# Single swaps in a minibinder against an SDR family oxidoreductase

The target was an SDR family NAD(P)-dependent oxidoreductase from Actinomycetes.

Target sequence: MLVNNAGTAVTGAFAAVPLPRTLAMMHLNCEALVTLAHLFLSQPEPGDALLNVSSTLAFAPVPNLSVYSATKAFVTSFSESLWYEHKDRGVYVMGLCPGMTATESQPHTGEDVPAGLVQTPEQVVAAALTALRHRKRPTVISPRKNALFATAARNLPRRVVLSTLANDRKPSHEAHPH

Starting binder sequence: MDRILISPARLDDDGDFYLAMVRPDPDDPDRLTATVYNKGGDPLRTRTFPADAPEVTVEDPDGRPFVLAVIRD

Folding the sequences together gives this model.
């Protein structure tokens, strides 16, 4: 199985982020991911599997993560289409949608995230391995409770979703009020 | 096939990217082949490794290593 983990995240108000950083993120998250998928699937063998790393944020527009969430929506839609195209050829394609993942490289993020929403890299790998054994779903959300977020994002008015996510993604809780 | 092969990508300074992919060697089932590609899908660097390697390393044209994890069930 190939894990297509071409991507990066850029955070901030769209107009405040340097344009080269935003375009570089699009190149990695979309173009590089498509290129790897094409190289892998050009001569597929029965039993092959491709996992494209998306995000839980693929399911909603997210203020201050506008391009990031859009690129992950791209990855999820792309993966679902490829799943359908390959399912009868013995090749499994899926989009993995992880939530927040704890890493040693970013132990001091400035946001308060509920502990239940942060998962280890090992937990993400475990979800991927489980999906590979079953080979059924075009999209796998990890942890499973984040499927509630995806359901809510699909069924609530877009204005409510946007208001909620704008407050959740503000990095300003450390700001001086005066 | 109980192997998970993680393929990364990396930006260069010009906003383009290199990407790496590891696959079983087509001529030797006991080996892995790691290849670095440009954005056009052209192969630039290739190395082979034992099939039991826990990770493999191949450099991009700028001399920076891609480290590709090989995870087994």
């Amino acid at each position: 199985m190939l894990v297509n983990n071409a991507g990066t995240a850029v955070t901030g108000a769209f107009a405040a982020v340097p344009l080269p950083r935003t375009l570089a993120m699009m190149h990695l998250n979309c173009e590089a991911l498509v290129t790897l998928a094409h190289l892998f699937l050009s001569q597929p063998e029965p039993g092959d599997a491709l996992l494209n790393v998306s995000s839980t944020l693929a399911f909603a527009p997210v203020p201050n993560l506008s391009v990031y969430s859009a690129t992950k929506a791209f990855v999820t839609s792309f993966s679902e289409s490829l799943w359908y195209e390959h399912k009868d050829r013995g090749v499994y394609v899926m989009g993995l949608c992880p939530g927040m993942t704890a890493t040693e490289s970013q132990p001091h993020t400035g946001e308060d995230v509920p502990a239940g929403l942060v998962q280890t890299p090992e937990q993400v790998v475990a979800a991927a391995l489980t999906a590979l054994r079953h080979r059924k779903r075009p999209t796998v959300i990890s942890p499973r409770k984040n499927a509630l977020f995806a359901t809510a994002a699909r069924n609530l008015p877009r204005r409510v979703v946007l208001s909620t996510l704008a407050n959740d993604r503000k990095p300003s809780h450390e700001a001086h009020p005066h | 096939m109980d192997r998970i092969l993680i393929s990364p990508a990396r930006l260069d300074d010009d906003g383009d990217f290199y990407l790496a992919m590891v696959r079983p060697d087509p001529d030797d089932p006991d080996r892995l082949t790691a290849t670095v590609y440009n954005k056009g899908g052209d192969p630039l660097r290739t190395r082979t490794f034992p099939a039991d390697a826990p990770e493999v390393t191949v450099e991009d044209p700028d001399g920076r290593p891609f480290v590709l994890a090989v995870i087994r069930d």

Every structure and binding outcome described here was predicted by computation, and none was measured.

## The binder's sheet against the target helix

The first mutant, L19->F, was less likely to bind than the starting design, by the model. L19, on the binder's third strand, lay against T35 and L36 of a target helix, and phenylalanine kept those contacts while also reaching target L39. Elsewhere, binder M21 gained target L36 and binder K39 gained target E31. However, binder R3 and R23 lost their hydrogen bonds to the backbone of target M1 and L39, respectively, and binder S7 lost touch with target L2. The ring may have been too bulky to fit without shifting the sheet, and the starting design remained the running best.

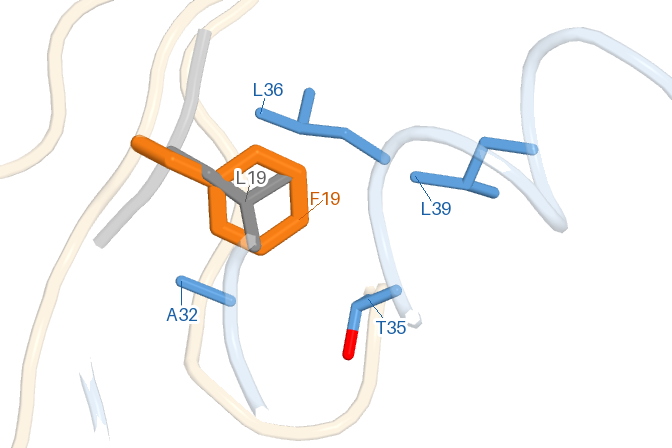
L19->F beside target A32, T35, L36 and L39, with the old side chain in gray, the new one in orange and the target's residues in blue. These views use one predicted model apiece and draw its polar contacts as dashes; the text follows the consensus of the predictions, so the two can differ.

The swap Y37->Q, on the fourth strand, was expected to hurt and was dropped. The tyrosine had rested on target L39, which glutamine only grazed. Binder M21 exchanged target L2 and F40 for L36, and binder R23 lost its hydrogen bond to target L39. A new salt bridge between binder K39 and target E31 did not make up the difference. An aromatic face probably covered the target leucine better than a flexible polar amide could.

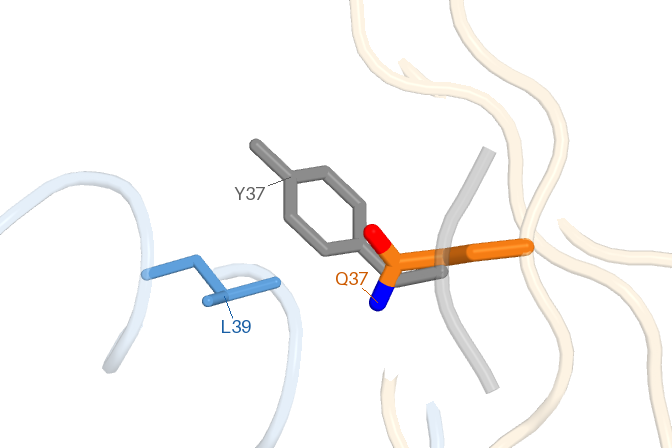
Y37->Q beside target L39.

With L19->V, the modelled interface improved, and this mutant became the running best. Where leucine had touched target T35 and L36, valine met A32 and L36, and the neighboring binder F17 took up the contact with T35. Binder R23 gave up its hydrogen bond to the backbone of target F40. Valine is short, branched at the beta carbon and well suited to a strand. Taken with the phenylalanine result, this suggested that a compact side chain let the sheet sit more comfortably against the helix.

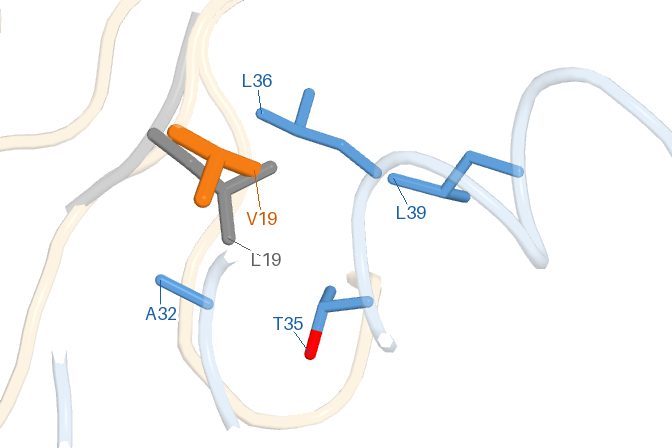
L19->V beside target A32, T35, L36 and L39.

## Binder position 11 and the paired strands

The modelled interface deteriorated with L11->F, which was not kept. L11, on the second strand, contacted A24 and L28, nearer the start of the same target helix. Phenylalanine held both and added target H27, but binder F17 lost its recently acquired contact with target T35. The rigid ring may have disturbed the seating of the adjacent strand.

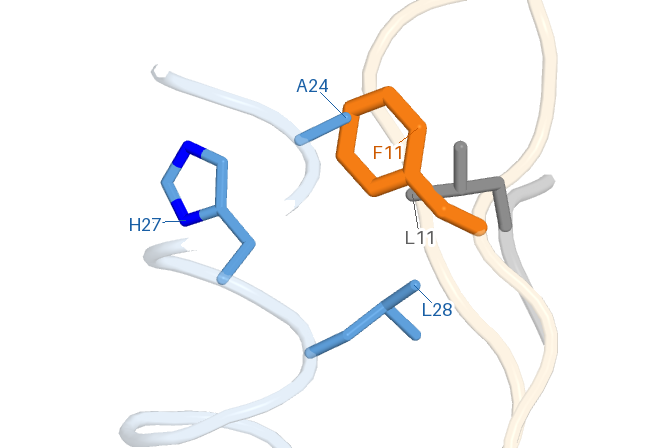
L11->F beside target A24, H27 and L28.

At the same position, L11->M left predicted binding about where it was. Methionine also extended leucine's contacts to target H27, this time with no losses elsewhere. Its flexible, nonpolar chain could presumably adapt to the space more easily than a ring, though reaching H27 brought no evident benefit. The running best retained leucine.

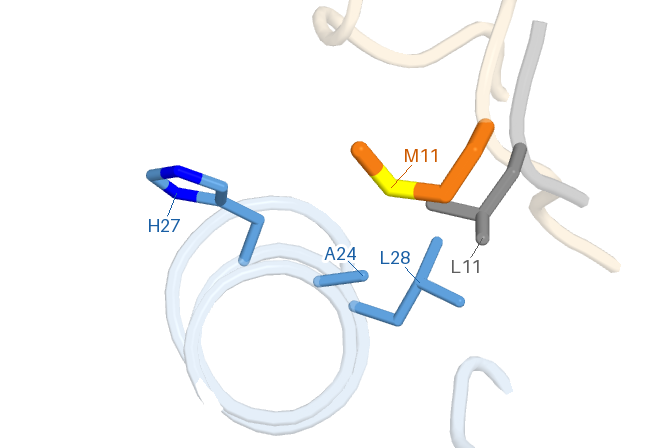
L11->M beside target A24, H27 and L28.

The L5->F mutant was far more likely to bind, by the model, and became the running best, now carrying L5->F/L19->V. Position 5 lay in the binder's first strand, which paired with the target's N-terminal strand. Leucine and phenylalanine made the same backbone hydrogen bonds to target M1 and V3, so the contacts did not explain the gain. One possibility is that the aromatic side chain steadied the binder's strand in its pairing conformation.

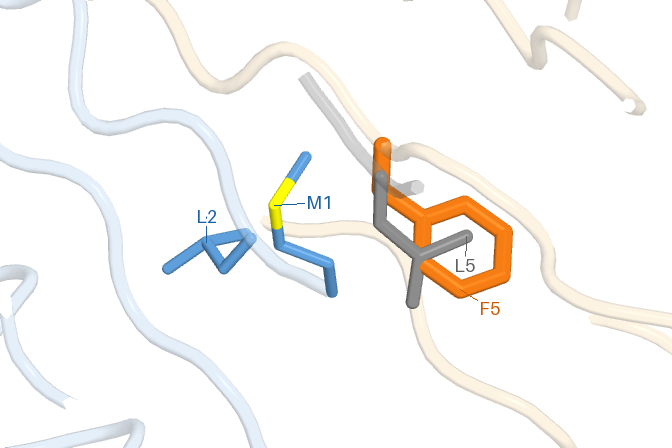
L5->F beside target M1 and L2.

## Target L39 and the binder's periphery

M21->F was expected to hurt badly, and methionine stayed. On the third strand, M21 sat in a hydrophobic cluster formed by target L2, L39 and F40, where the target's strand met its helix. Phenylalanine touched the same residues, leaving the penalty unexplained by contacts alone. A site enclosed by large side chains may suit a slender, flexible thioether better than a broad, rigid ring.

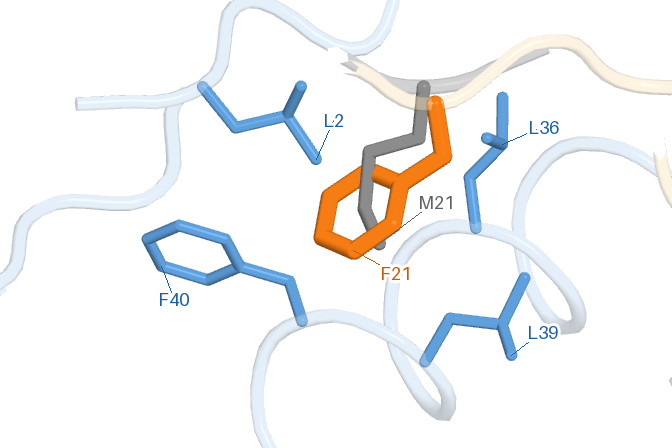
M21->F beside target L2, L36, L39 and F40.

Predicted binding was essentially unchanged by T48->S. Neither threonine nor serine at this fifth-strand position made a lasting contact with the target. Removing a methyl group away from the interface apparently mattered little, and the swap was not adopted.

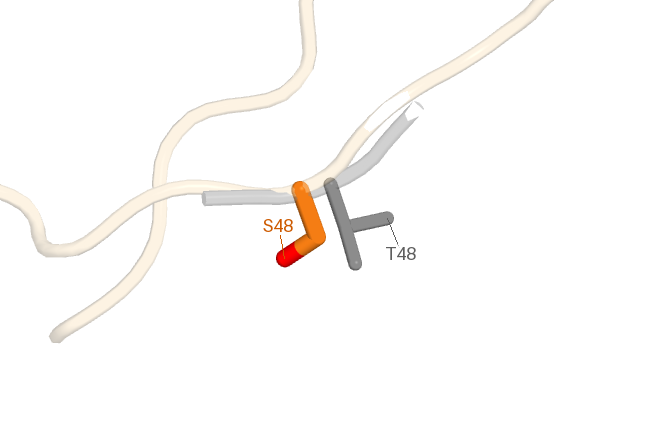
T48->S, with no target residue close enough to be drawn.

G41->V made the binder less likely to bind, by the model, and was set aside. The loop glycine had only brushed target L39, whereas valine made full contact with it. Binder K39 also came against target E31 and formed a salt bridge, but binder M21 lost target L2. Glycine permits backbone angles that valine resists, so the swap may have reshaped the loop at the expense of the nearby hydrophobic cluster.

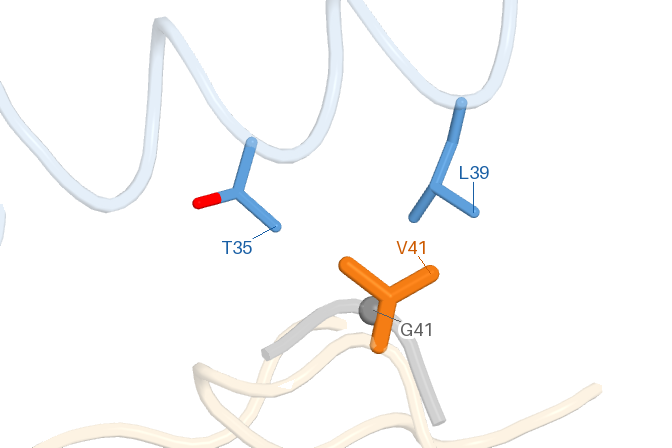
G41->V beside target T35 and L39.

## The binder's first three strands

With G15->I, the modelled interface deteriorated sharply, leaving the running best as it was. G15, early in the third strand, made only glancing contact with target H27. Isoleucine pressed against that histidine, while binder F17 lost target T35, as it had with L11->F. The branched side chain may have propped the strand away from the helix or strained a backbone shape that needed glycine.

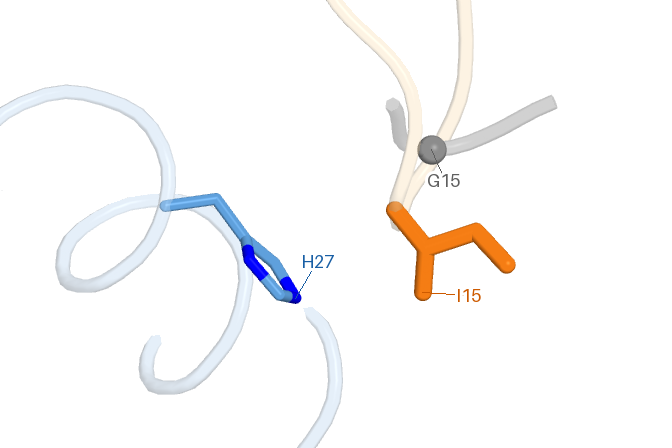
G15->I beside target H27.

R10->W, on the second strand, was also expected to hurt greatly and was discarded. Arginine and tryptophan both merely skimmed target L28, so the large ring found no substantial surface to cover. Binder D2 gained a salt bridge with target R135 and binder I6 gained contact with target V3, but the backbone hydrogen bond from binder S7 to target N5 disappeared. The cost may have come from loosening that end of the strand pairing.

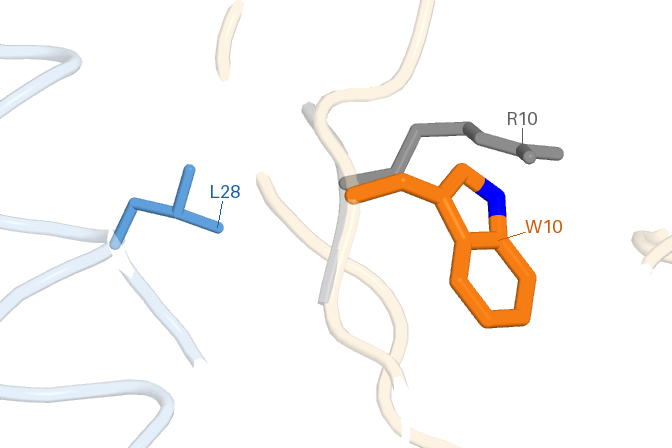
R10->W beside target L28.

The F5->M mutant was less likely to bind, by the model, so phenylalanine was retained. The backbone hydrogen bonds to target M1 and V3 persisted, and again the contacts offered no explanation. Since phenylalanine was favored over both leucine and methionine, its ring shape or size probably mattered more than hydrophobicity alone.

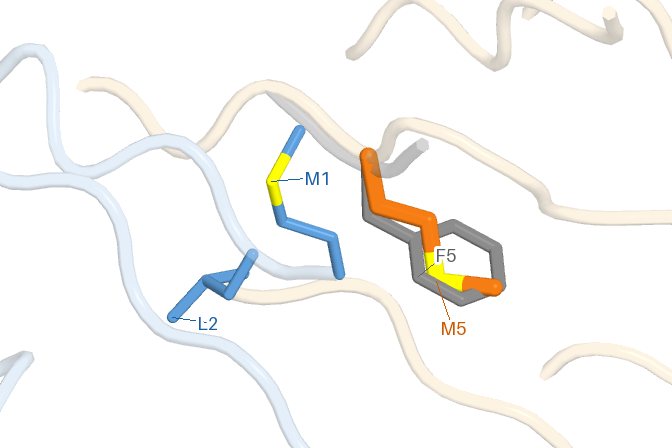
F5->M beside target M1 and L2.

A large deterioration of the modelled interface followed R10->P, which was not carried forward. Proline made firm contact with target A6 and L28, where arginine had only skimmed L28, and binder I6 gained target V3. In exchange, binder S7 lost target L2 and L36, and binder L11 lost target A24. Proline restricts the backbone and lacks an amide hydrogen, which may have distorted the strand. Both replacements of R10 thus disturbed S7, suggesting that this position influenced the interface indirectly.

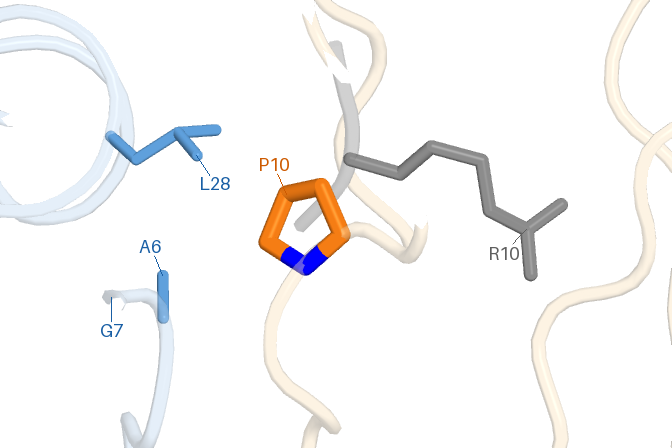
R10->P beside target A6, G7 and L28.

V22->H made no appreciable difference to predicted binding, and the running best kept valine. This third-strand residue had only marginal contact with target L2, and histidine had no persistent target contact at all. Side chains alternate between the faces of a strand, so position 22 probably pointed away from the cluster occupied by binder M21.

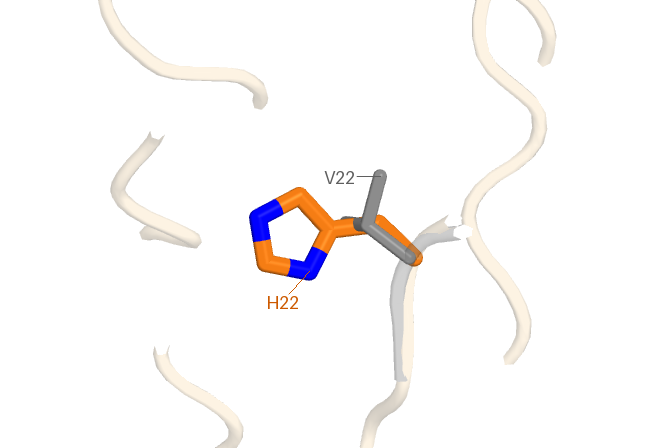
V22->H, with no target residue close enough to be drawn.

The swap I6->P was expected to hurt and was left out. I6, within the paired first strand, lightly touched target V3 and N5, and proline retained only the slight contact with V3. The adjacent binder S7 lost its backbone hydrogen bond to target N5. Proline probably bent the strand out of the extended shape that pairing required.

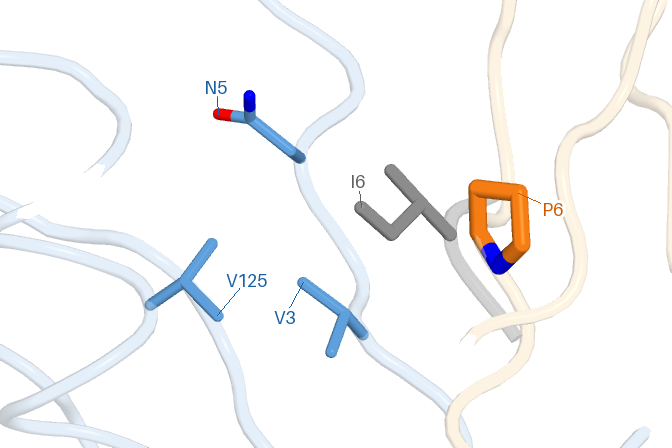
I6->P beside target V3, N5 and V125.

With L11->D, the binder was less likely to bind, by the model, and leucine again stayed. Aspartate kept the contact with target L28 but no longer reached A24. Being short and charged, it was probably a poor match for a nonpolar patch that leucine and methionine had covered about equally well.

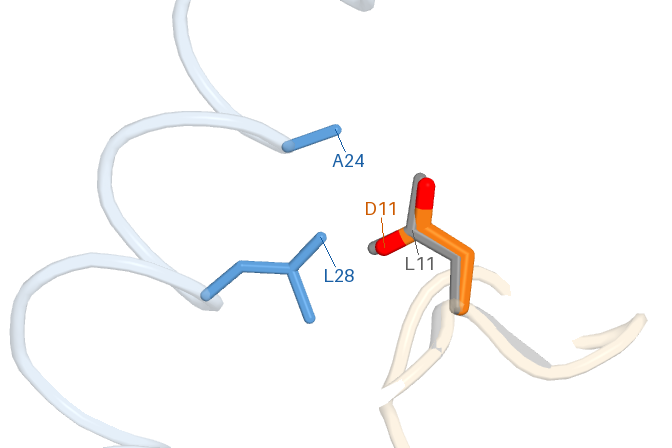
L11->D beside target A24 and L28.

## The interface as a whole

The best design overall was L5->F/L19->V, which was far more likely to bind than the starting design, by the model, and had a confidently predicted interface.

Final binder sequence: MDRIFISPARLDDDGDFYVAMVRPDPDDPDRLTATVYNKGGDPLRTRTFPADAPEVTVEDPDGRPFVLAVIRD

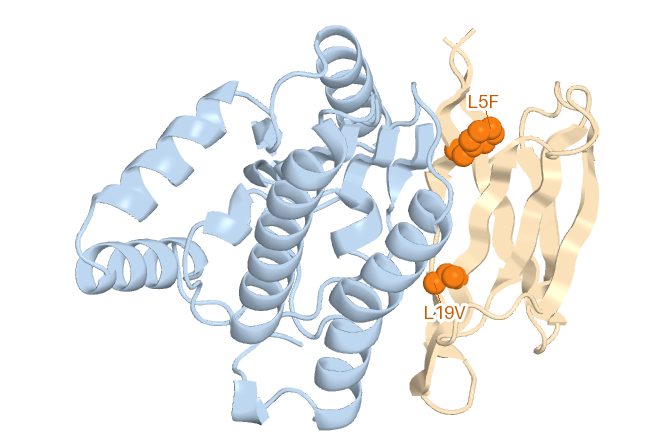
The whole final complex, with the target in pale blue, the binder in pale orange and the side chains that differ from the start as orange spheres.

The predictions favored a binder that paired with the target's N-terminal strand and laid a hydrophobic sheet against the neighboring helix. Binder R3, F5 and S7 supplied backbone hydrogen bonds to target M1, V3 and N5. Around them, binder I4 met target M1 and L129, S7 met target L2 and L36, and A9 met target A6. Phenylalanine was the preferred side chain among those tried at position 5, for reasons the contacts did not reveal.

Along the helix, the predictions favored a matched size at each binder position. They preferred leucine or methionine at 11 for target A24 and L28, compact valine at 19 for target A32 and L36, flexible methionine at 21 for target L2, L39 and F40, and tyrosine over glutamine at 37 for target L39. Binder F17 spanned target H27, E31, A32 and T35, though it was never itself varied. The peripheral positions 22 and 48 tolerated the swaps tried.

The predictions disfavored phenylalanine at binder positions 11, 19 and 21, aspartate at 11, proline at 6 or 10, tryptophan at 10, and branched side chains in place of G15 or G41. Added contacts, even salt bridges, often accompanied a poorer modelled interface, so the predictions favored preserving the strand pairing and the close hydrophobic fit over reaching more of the target.